The target is the immunogenic protein MPT63 of Mycobacterium tuberculosis: AYPITGKLGSELTMTDTVGQVVLGWKVSDLKSSTAVIPGYPVAGQVWEATATVNAIRGSVTPAVSQFNARTADGINYRVLWQAAGPDTISGATIPQGEQSTGKIYFDVTGPSPTIVAMNNGMEDLLIWEP

The starting binder is an antibody Fv: VH: QVQLVQSGAEVKKPGASVKVSCKASGYTFTVSIMEWVRQAPRQGLEWMGEIIPNNGETRLNQKFKDRVTMTRDTSTSTVYMELSSLRSEDTAVYYCARYEGREAFDYWGQGTLVTVSS VL: DIVMTQTPLSLSVTPGQPASISCRSSQSLYNEKNPYSLYWYLHKPGQPPQLLIYEISNRASGVPDRFSGSGSGTDFTLKISRVEAEDVGVYYCMQSAGAPFTFGGGTKVEIK

Co-folded model of the target and the binder:
Amino acid sequence: AYPITGKLGSELTMTDTVGQVVLGWKVSDLKSSTAVIPGYPVAGQVWEATATVNAIRGSVTPAVSQFNARTADGINYRVLWQAAGPDTISGATIPQGEQSTGKIYFDVTGPSPTIVAMNNGMEDLLIWEP
Amino acid sequence: QVQLVQSGAEVKKPGASVKVSCKASGYTFTVSIMEWVRQAPRQGLEWMGEIIPNNGETRLNQKFKDRVTMTRDTSTSTVYMELSSLRSEDTAVYYCARYEGREAFDYWGQGTLVTVSS
Amino acid sequence: DIVMTQTPLSLSVTPGQPASISCRSSQSLYNEKNPYSLYWYLHKPGQPPQLLIYEISNRASGVPDRFSGSGSGTDFTLKISRVEAEDVGVYYCMQSAGAPFTFGGGTKVEIK
């Protein structure tokens, strides 16, 4: 049952409805960033985290747009998933047994976040907290 | 270096339960899937189900769904399979096996013989 | 359930001669997320099963090149180009395309 919650730096595992796909996500190093996000007019402070997706069973197309940086009080900053940089995590499908690592970036326009959450638009799926 | 070490042989009477353990070492326990497979005497291999050690989710072969419970203890890197309401046809060697990436069931435990006799 | 049918049930092979084992599934094992969900295992006496071939045709680490796998859809084959004494045991195919995961009935290979 969702959400699945863990510490920043830990891998959290999720499945599809029938168990054909099993994937793990690890998120670590949530911090302010000096990265320049070309073509995006940043309103606040850029923050980053490092995300790794692991295709444990089946091929995985990562849902990289589902990340939010979140404050303890529940304010969300949506990931800048369209950022064009070589360090940004790829949305390309990864084959079974492989993994992909990259950065996820946020435009933090208010209080500093301490949590990263994946949310599908209706509910939280995975939550990384301190 | 990957090792799956199972608990020892068991002799049980019909109607009893058995709990077989499988202790993993040599890899990160929580980033794989653990499978359970059995083999009755002079028969083939039969998949019983699986557990995801990271979150405890299980998927069970419907044949066993009402009689099998799979659990894990992440602090000891151990998975457990418990089979209840034992019958003589449950006499078998029970294996745990790791599901890892493209190779599927790549490492197997040594097997645990469970004998059910009156 | 996907039924896996192996033939033959047993082989008695002169050392150095080839062997071929067939595995047929009751439905296609192809699916876009797991397109190669067919595996071969060897169960030697006194040992747990060991992986020989993963994803239809790939040899597992340490498996000699005399072993090869092929096939698609519903028909799959394991070949041993030259059977050696150490190859004795029961060979199983296994599918992971759909739960429950199922094995073929096994093919016993022995030396005559």

The site comprises target strand residues, including L12, T13, V22, I56 and R57, and loops around Q20, S59 and Q96. In the starting design, target R57 forms salt bridges with heavy E35 and E50 and lies against heavy I33, heavy Y99 and light F101. Numbering runs sequentially along each chain and follows no antibody scheme. All structures and binding effects are computed, not measured. Each mutant is compared with its parent, the best design up to that point, and its edits are carried forward only where stated.

## Mutant 1

Heavy R59W replaces an arginine that hydrogen-bonds to the backbone of target V18 and G19, and heavy Y99E a tyrosine that rests on target R57 and bonds to Q96. The mutant is predicted to associate far less readily than the parent. No reliable pose emerges, so a poor fit of tryptophan and the loss of the tyrosine ring remain possible causes only.

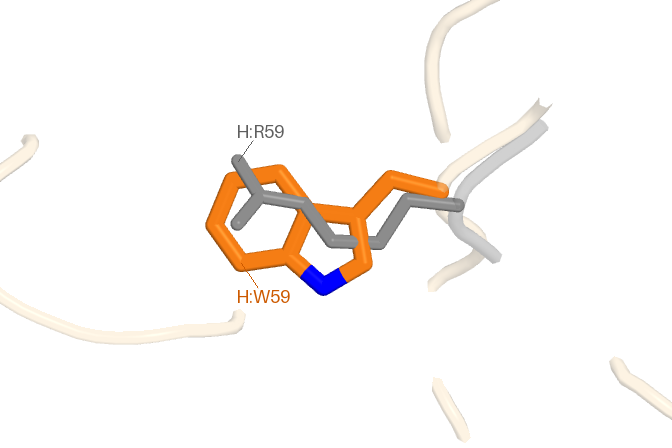
Heavy R59W, old side chain gray and new orange, with the old binder laid onto the new pose; target residues, otherwise blue, are too distant to draw. The close-ups each come from a single predicted structure, whose polar contacts are dashed; the text follows the consensus of the predictions, so the two can differ.

## Mutant 2

Heavy N55W and light E55T replace hydrogen-bond partners of the target T13 backbone and target Q96, respectively. What they produce is much weaker predicted binding. The complex cannot be modelled with confidence; the added bulk, the loss of a partner for target Q96, or both may be responsible.

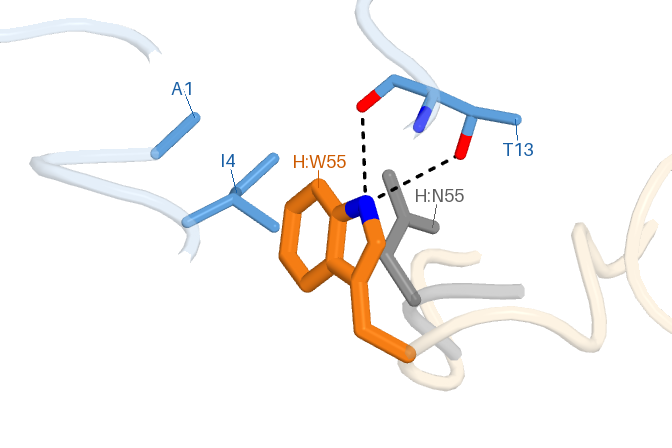
Heavy N55W with target A1, I4 and T13.

## Mutant 3

Heavy I33K alters a residue lying against target V22, I56 and R57, while heavy Y99Q removes the ring beside target R57 and Q96. Binding is computed to be greatly weakened. The pose is uncertain, but a lysine would plausibly be ill suited to a partly nonpolar patch next to an arginine.

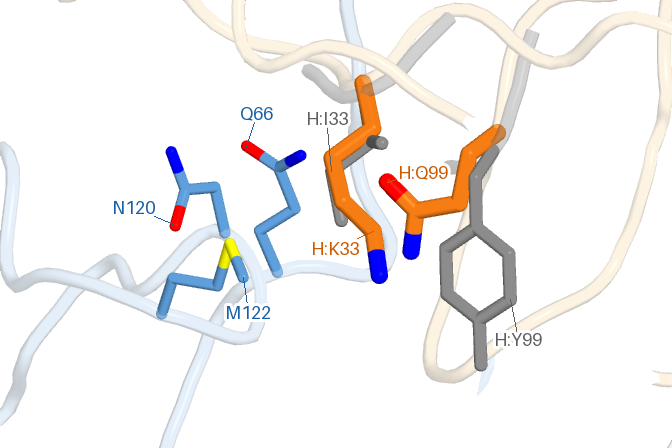
Heavy I33K and Y99Q with target Q66, N120 and M122, the old binder laid onto the new pose.

## Mutant 4

Heavy V31T changes a valine touching target E11, and heavy E103L a glutamate without lasting target contact. This variant is about equal to the parent in predicted binding. Threonine, similar in shape to valine, still rests on target E11, and the leucine stays unengaged. Packing gained elsewhere may offset hydrogen bonds lost by heavy N54 and R59.

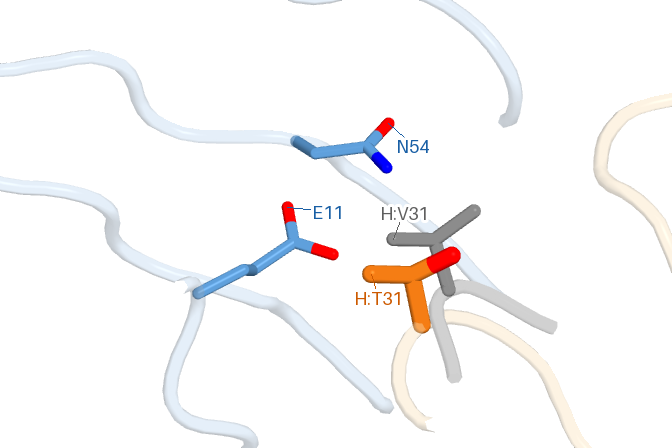
Heavy V31T with target E11 and target N54.

## Mutant 5

Heavy V31S shrinks the valine against target E11, and light N34F replaces an asparagine bonded to the backbone of target Q20 and G58. The pair appears to improve modelled binding, and this mutant becomes the parent. Serine hydrogen-bonds to target E11, while phenylalanine covers target Q20, V21, R57 and G58. A hydroxyl suits a carboxylate and a ring buries a broad surface, so either edit could contribute.

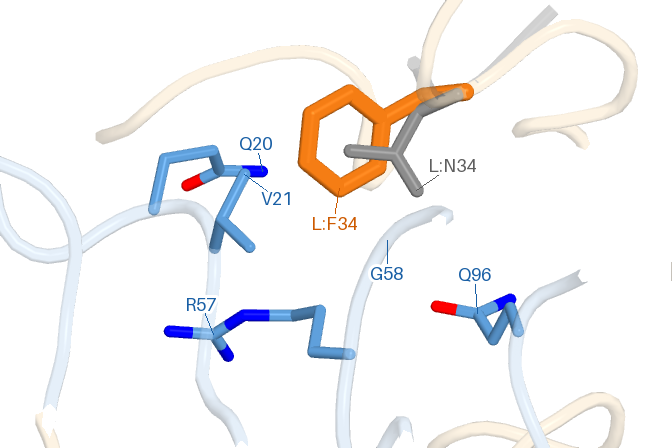
Light N34F with target Q20, V21, R57, G58 and Q96.

## Mutant 6

Heavy R59N shortens an arginine that now packs against and bonds to target G19 and Q20. Light K33N changes a residue paired, backbone to backbone, with target S59. The mutant is expected to associate slightly less readily. Heavy N59 only grazes the target, whereas light N33 adds contacts with target V21 and S59. Losing the arginine's reach may outweigh both that gain and any relief of repulsion from target R57.

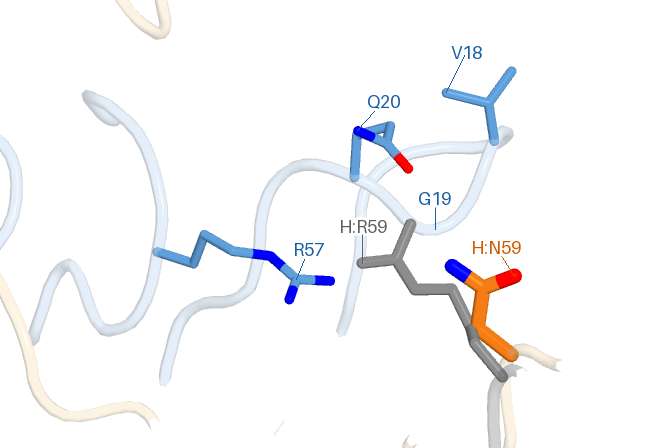
Heavy R59N with target V18, G19, Q20 and R57.

## Mutant 7

Heavy N54Q lengthens an amide contacting target E11, L12 and T13, and light S96I changes a residue whose backbone bonds to target Q20. The result is tighter predicted binding, and both edits are kept. Glutamine still lies on target L12 and T13 and bonds to the T13 backbone, while isoleucine retains the bond to target Q20. The benefit may be indirect, as heavy Y99 now packs against target Q96, light E32 bonds to target S59, and light K33 meets target V21.

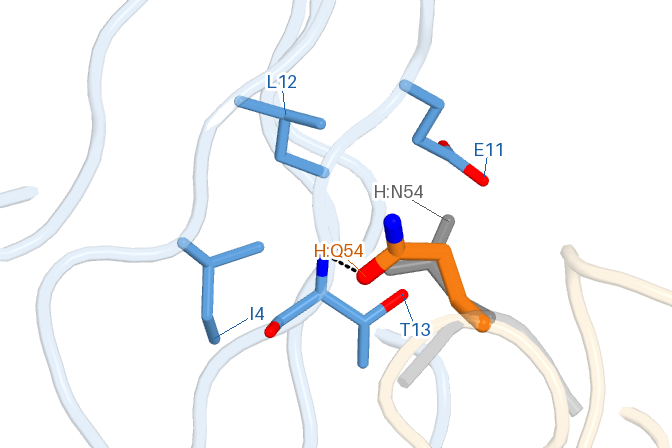
Heavy N54Q with target I4, E11, L12 and T13.

## Mutant 8

Heavy I33D and heavy Y99E put acids in place of the isoleucine on target V22, I56 and R57 and the tyrosine on target R57 and Q96. The prediction is of severely weakened binding, with no dependable pose. Although target R57 is positive, it already pairs with heavy E35 and E50, so further acids probably crowd like charges while sacrificing packing.

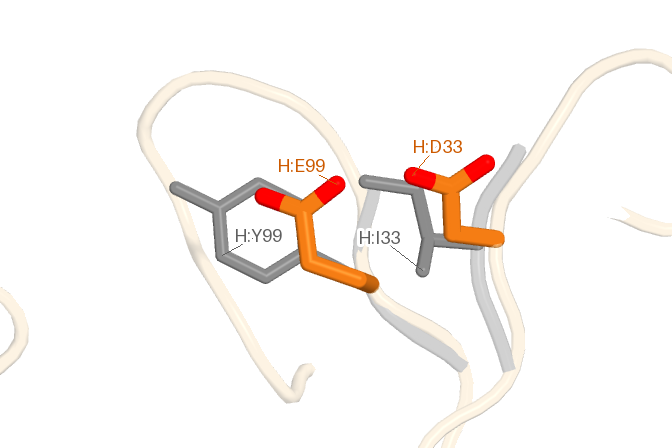
Heavy I33D and Y99E, the old binder laid onto the new pose, with no target residue near enough to draw.

## Mutant 9

Heavy R59S removes the arginine on target G19 and Q20, and light F101Q the ring against target Q20 and R57. This variant is a weaker predicted binder than the parent. Serine makes no persistent contact and glutamine scarcely reaches target R57, so lost contact at either position could explain the decline.

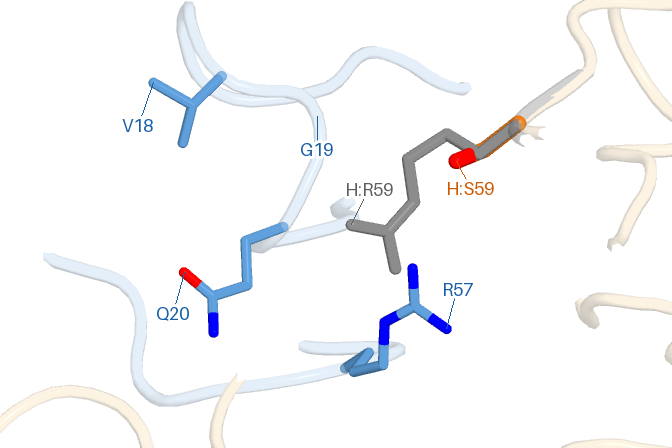
Heavy R59S with target V18, G19, Q20 and R57.

## Mutant 10

Heavy E100K reverses a charge that has no stable target contact, and heavy R102K replaces an arginine that only brushes target Q96 and G97. The edits appear to improve computed binding slightly and pass into the parent. Heavy K102 forms a salt bridge with target E98 and bonds to the target Q96 backbone. Heavy K100 hardly meets target I56, though heavy G101 gains a backbone bond to it. Any of these additions might supply the small gain.

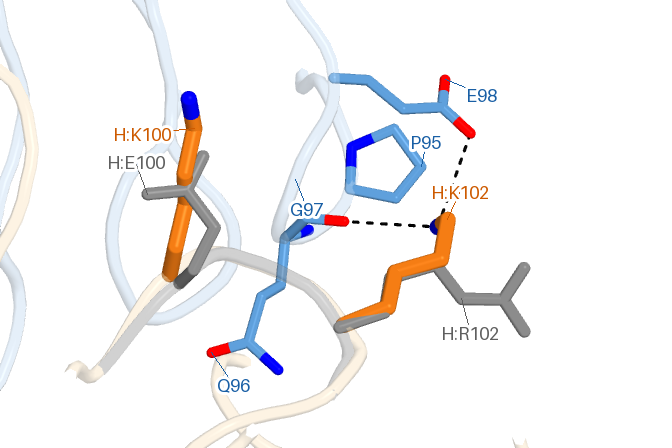
Heavy R102K and E100K with target P95, Q96, G97 and E98.

## Mutant 11

Heavy N55D changes an amide touching target I4 and bonded to the T13 backbone, while heavy K102A removes the lysine engaging target Q96 and E98. The mutant is predicted to associate about as readily as the parent. Both new residues make only marginal contact, which suggests that the salt bridge is dispensable, although new contacts from heavy T30 and Q54 may compensate.

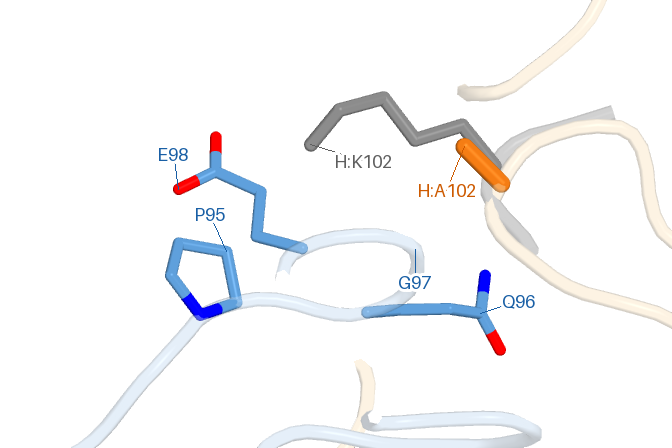
Heavy K102A with target P95, Q96, G97 and E98.

## Mutant 12

Heavy Q54L removes the amide bonded to the target T13 backbone, and light I96N alters the residue whose backbone bonds to target Q20. What follows is weaker modelled binding. Leucine lies against target I4, L12 and T13, but its side chain cannot hydrogen-bond, and heavy N55 also loses its bond to target T13. Light N96 and heavy R59 no longer bond to target Q20. These polar losses seem to outweigh a new salt bridge from light K33 to target D16.

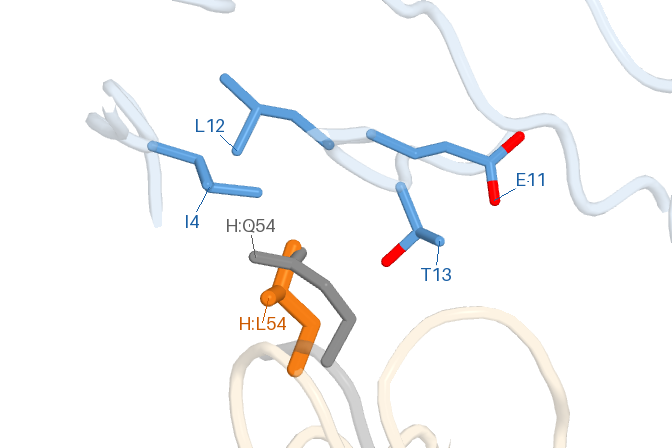
Heavy Q54L with target I4, E11, L12 and T13.

## Mutant 13

Heavy S31I removes the hydroxyl bonded to target E11, and light F34Y adds one to the ring covering target Q20, V21, R57 and G58. Predicted binding is sharply reduced. Isoleucine merely touches target E11, while tyrosine keeps the ring's contacts and bonds to the backbone of target Q20 and V21. Heavy I52 loses its packing on target T13 and V22. The hydroxyl or the bulkier isoleucine may displace the binder, but the contacts do not fully explain so large a fall.

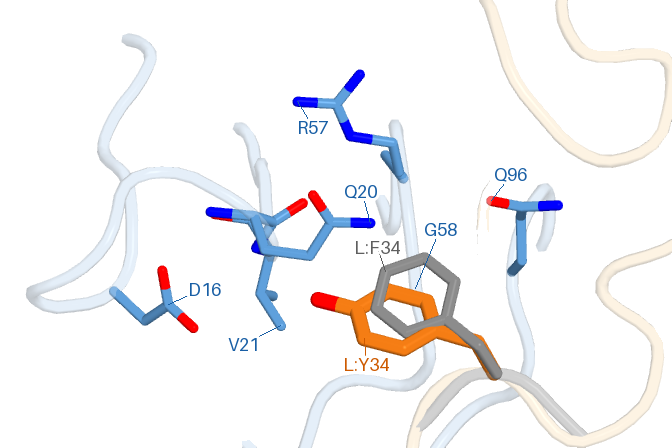
Light F34Y with target D16, Q20, V21, R57, G58 and Q96.

## Mutant 14

Heavy T30N changes a residue at the fringe of target E11 and T13, and heavy Y99Q replaces the tyrosine spanning target R57 and Q96. This variant is expected to be a weaker binder. Heavy N30 bonds through its backbone to target T13, while glutamine keeps contact with target R57 but not Q96. Heavy G101 also releases target Q96, making a looser hold on that residue the likely cause.

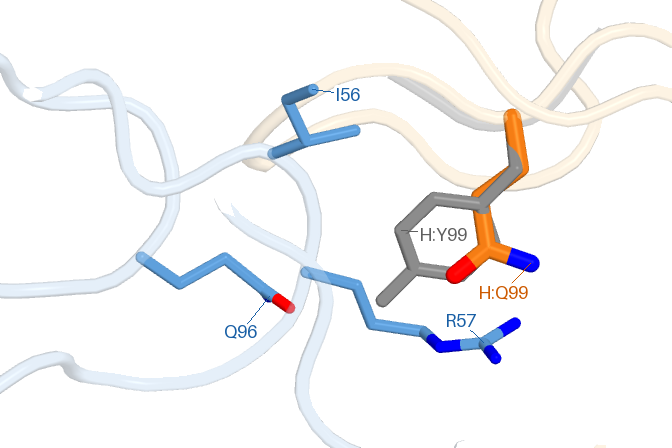
Heavy Y99Q with target I56, R57 and Q96.

## Mutant 15

Light K33N changes the lysine touching target V21 and backbone-paired with S59, and light I96T the isoleucine whose backbone bonds to target Q20. The edits appear to have little effect on predicted binding. These contacts all persist, and the asparagine adds a bond to target S59. The tolerance probably reflects how much both positions work through their main chain.

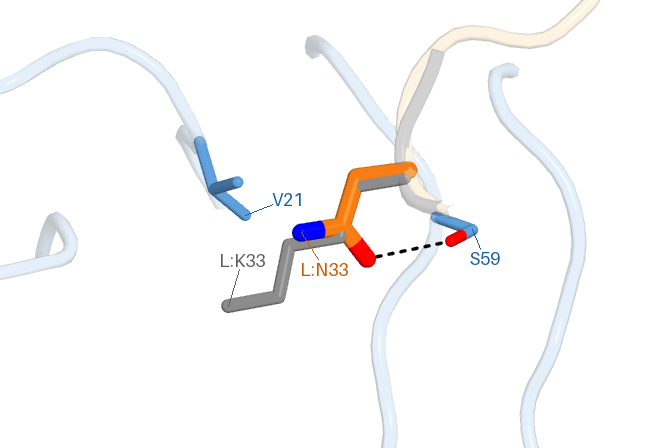
Light K33N with target V21 and S59.

## Mutant 16

Light F34L exchanges the ring on target Q20, V21, R57 and G58 for an aliphatic group, and light Y36N replaces a tyrosine without sustained target contact. The mutant is modelled to associate about as readily as the parent. Leucine loses target V21 but covers the rest, and light N36 remains unengaged. Nonpolar bulk therefore seems to matter more than aromaticity at light position 34.

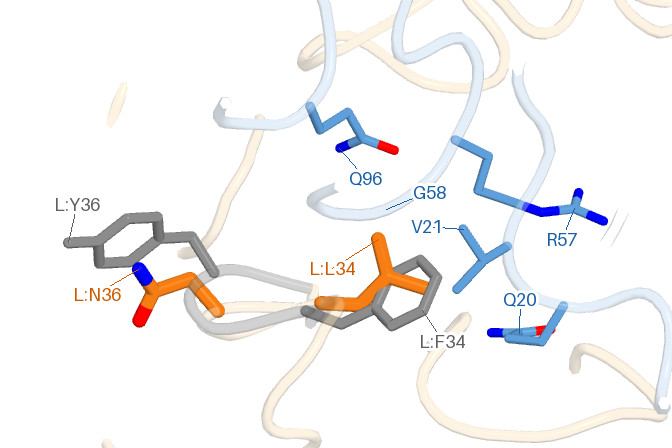
Light F34L and Y36N with target Q20, V21, R57, G58 and Q96.

## Mutant 17

Heavy Q54T shortens the residue lying along target L12 and T13, and light F34Q puts an amide in place of the ring over target Q20, V21, R57 and G58. Together they produce far weaker computed binding. Threonine bonds to target T13, but no longer to its backbone. Glutamine bonds to target Q20 and Q96 yet packs only against R57 and G58, and heavy S31 and I33 lose contacts too. New hydrogen bonds apparently fail to repay these losses, though neither edit is isolated.

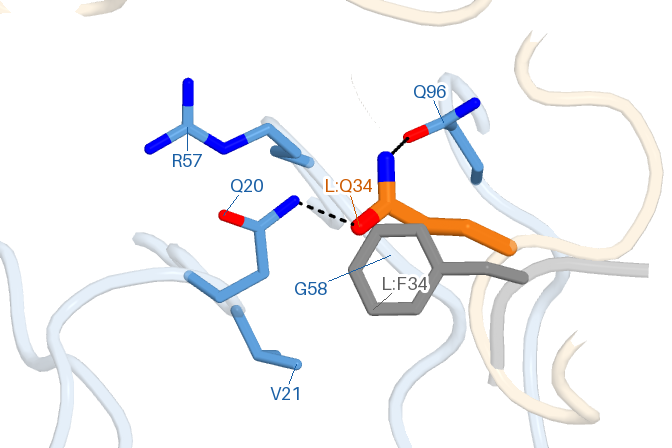
Light F34Q with target Q20, V21, R57, G58 and Q96.

## Mutant 18

Heavy Q54G deletes the side chain on target L12 and T13, and heavy T58I changes a residue with no regular target contact. Binding is predicted to weaken. Glycine barely reaches target T13, isoleucine stays out of contact, and heavy N55 lets go of target I4 and T13. The glutamine may thus help to seat its whole loop.

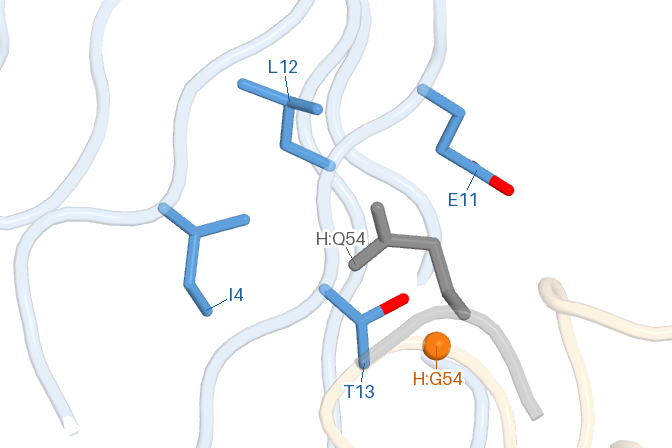
Heavy Q54G with target I4, E11, L12 and T13.

## Mutant 19

Heavy I33W enlarges the residue against target V22, I56 and R57, and light F34L again replaces the ring on target Q20, V21, R57 and G58. This variant is a far weaker predicted binder, without a trustworthy pose. Since the leucine is tolerated in mutant 16, the tryptophan is the likelier cause, presumably because it is too large for the space.

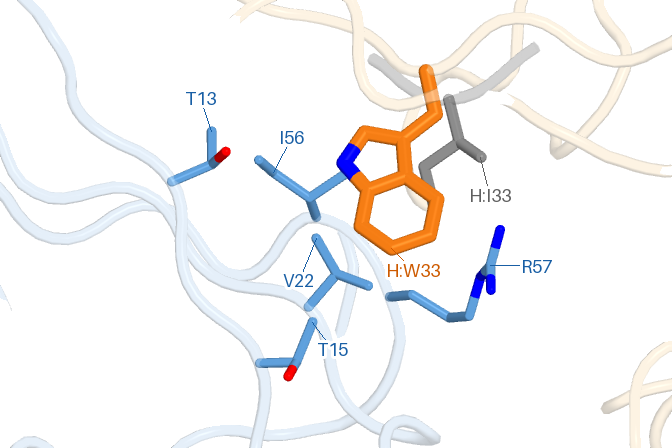
Heavy I33W with target T13, T15, V22, I56 and R57.

## Design preferences of the site

The best design is mutant 10, which carries heavy V31S, N54Q, E100K and R102K with light N34F and S96I, and is predicted to bind far better than the starting design. Its sequence is: VH: QVQLVQSGAEVKKPGASVKVSCKASGYTFTSSIMEWVRQAPRQGLEWMGEIIPQNGETRLNQKFKDRVTMTRDTSTSTVYMELSSLRSEDTAVYYCARYKGKEAFDYWGQGTLVTVSS VL: DIVMTQTPLSLSVTPGQPASISCRSSQSLYNEKFPYSLYWYLHKPGQPPQLLIYEISNRASGVPDRFSGSGSGTDFTLKISRVEAEDVGVYYCMQIAGAPFTFGGGTKVEIK

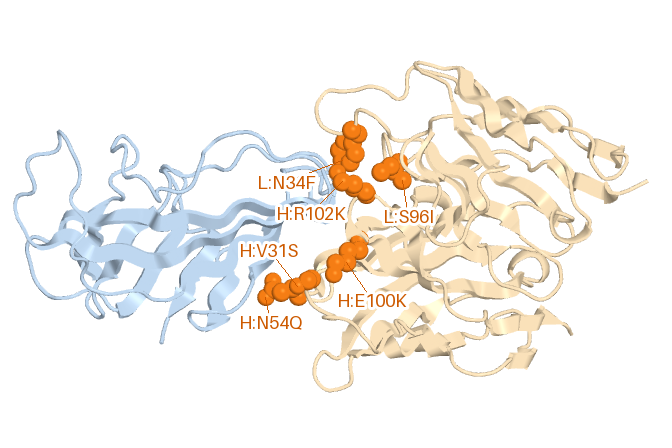
The whole final complex, target pale blue and binder pale orange, with side chains that differ from the start as orange spheres.

Because the edits come in pairs, preferences at single positions are inferences. The predictions favor a binder that surrounds target R57 with the acids heavy E35 and E50, a medium-sized nonpolar residue at heavy 33, and rings at heavy 99 and light 101. Target Q96 is held by hydrogen bonds from heavy Y99, the heavy G101 backbone, and light Y39 and E55.

Around this core, they favor phenylalanine or leucine at light 34, a small hydroxyl residue at heavy 31 for target E11, glutamine at heavy 54 for the target T13 backbone, and a long arginine at heavy 59 for target G19 and Q20. Light 33 and heavy 102 are more permissive, and light 96 accepts isoleucine or threonine. The predictions disfavor charge or great bulk at heavy 33, loss of the ring at heavy 99, removal of the amide at heavy 54, and polar groups at light 34, even where these add hydrogen bonds.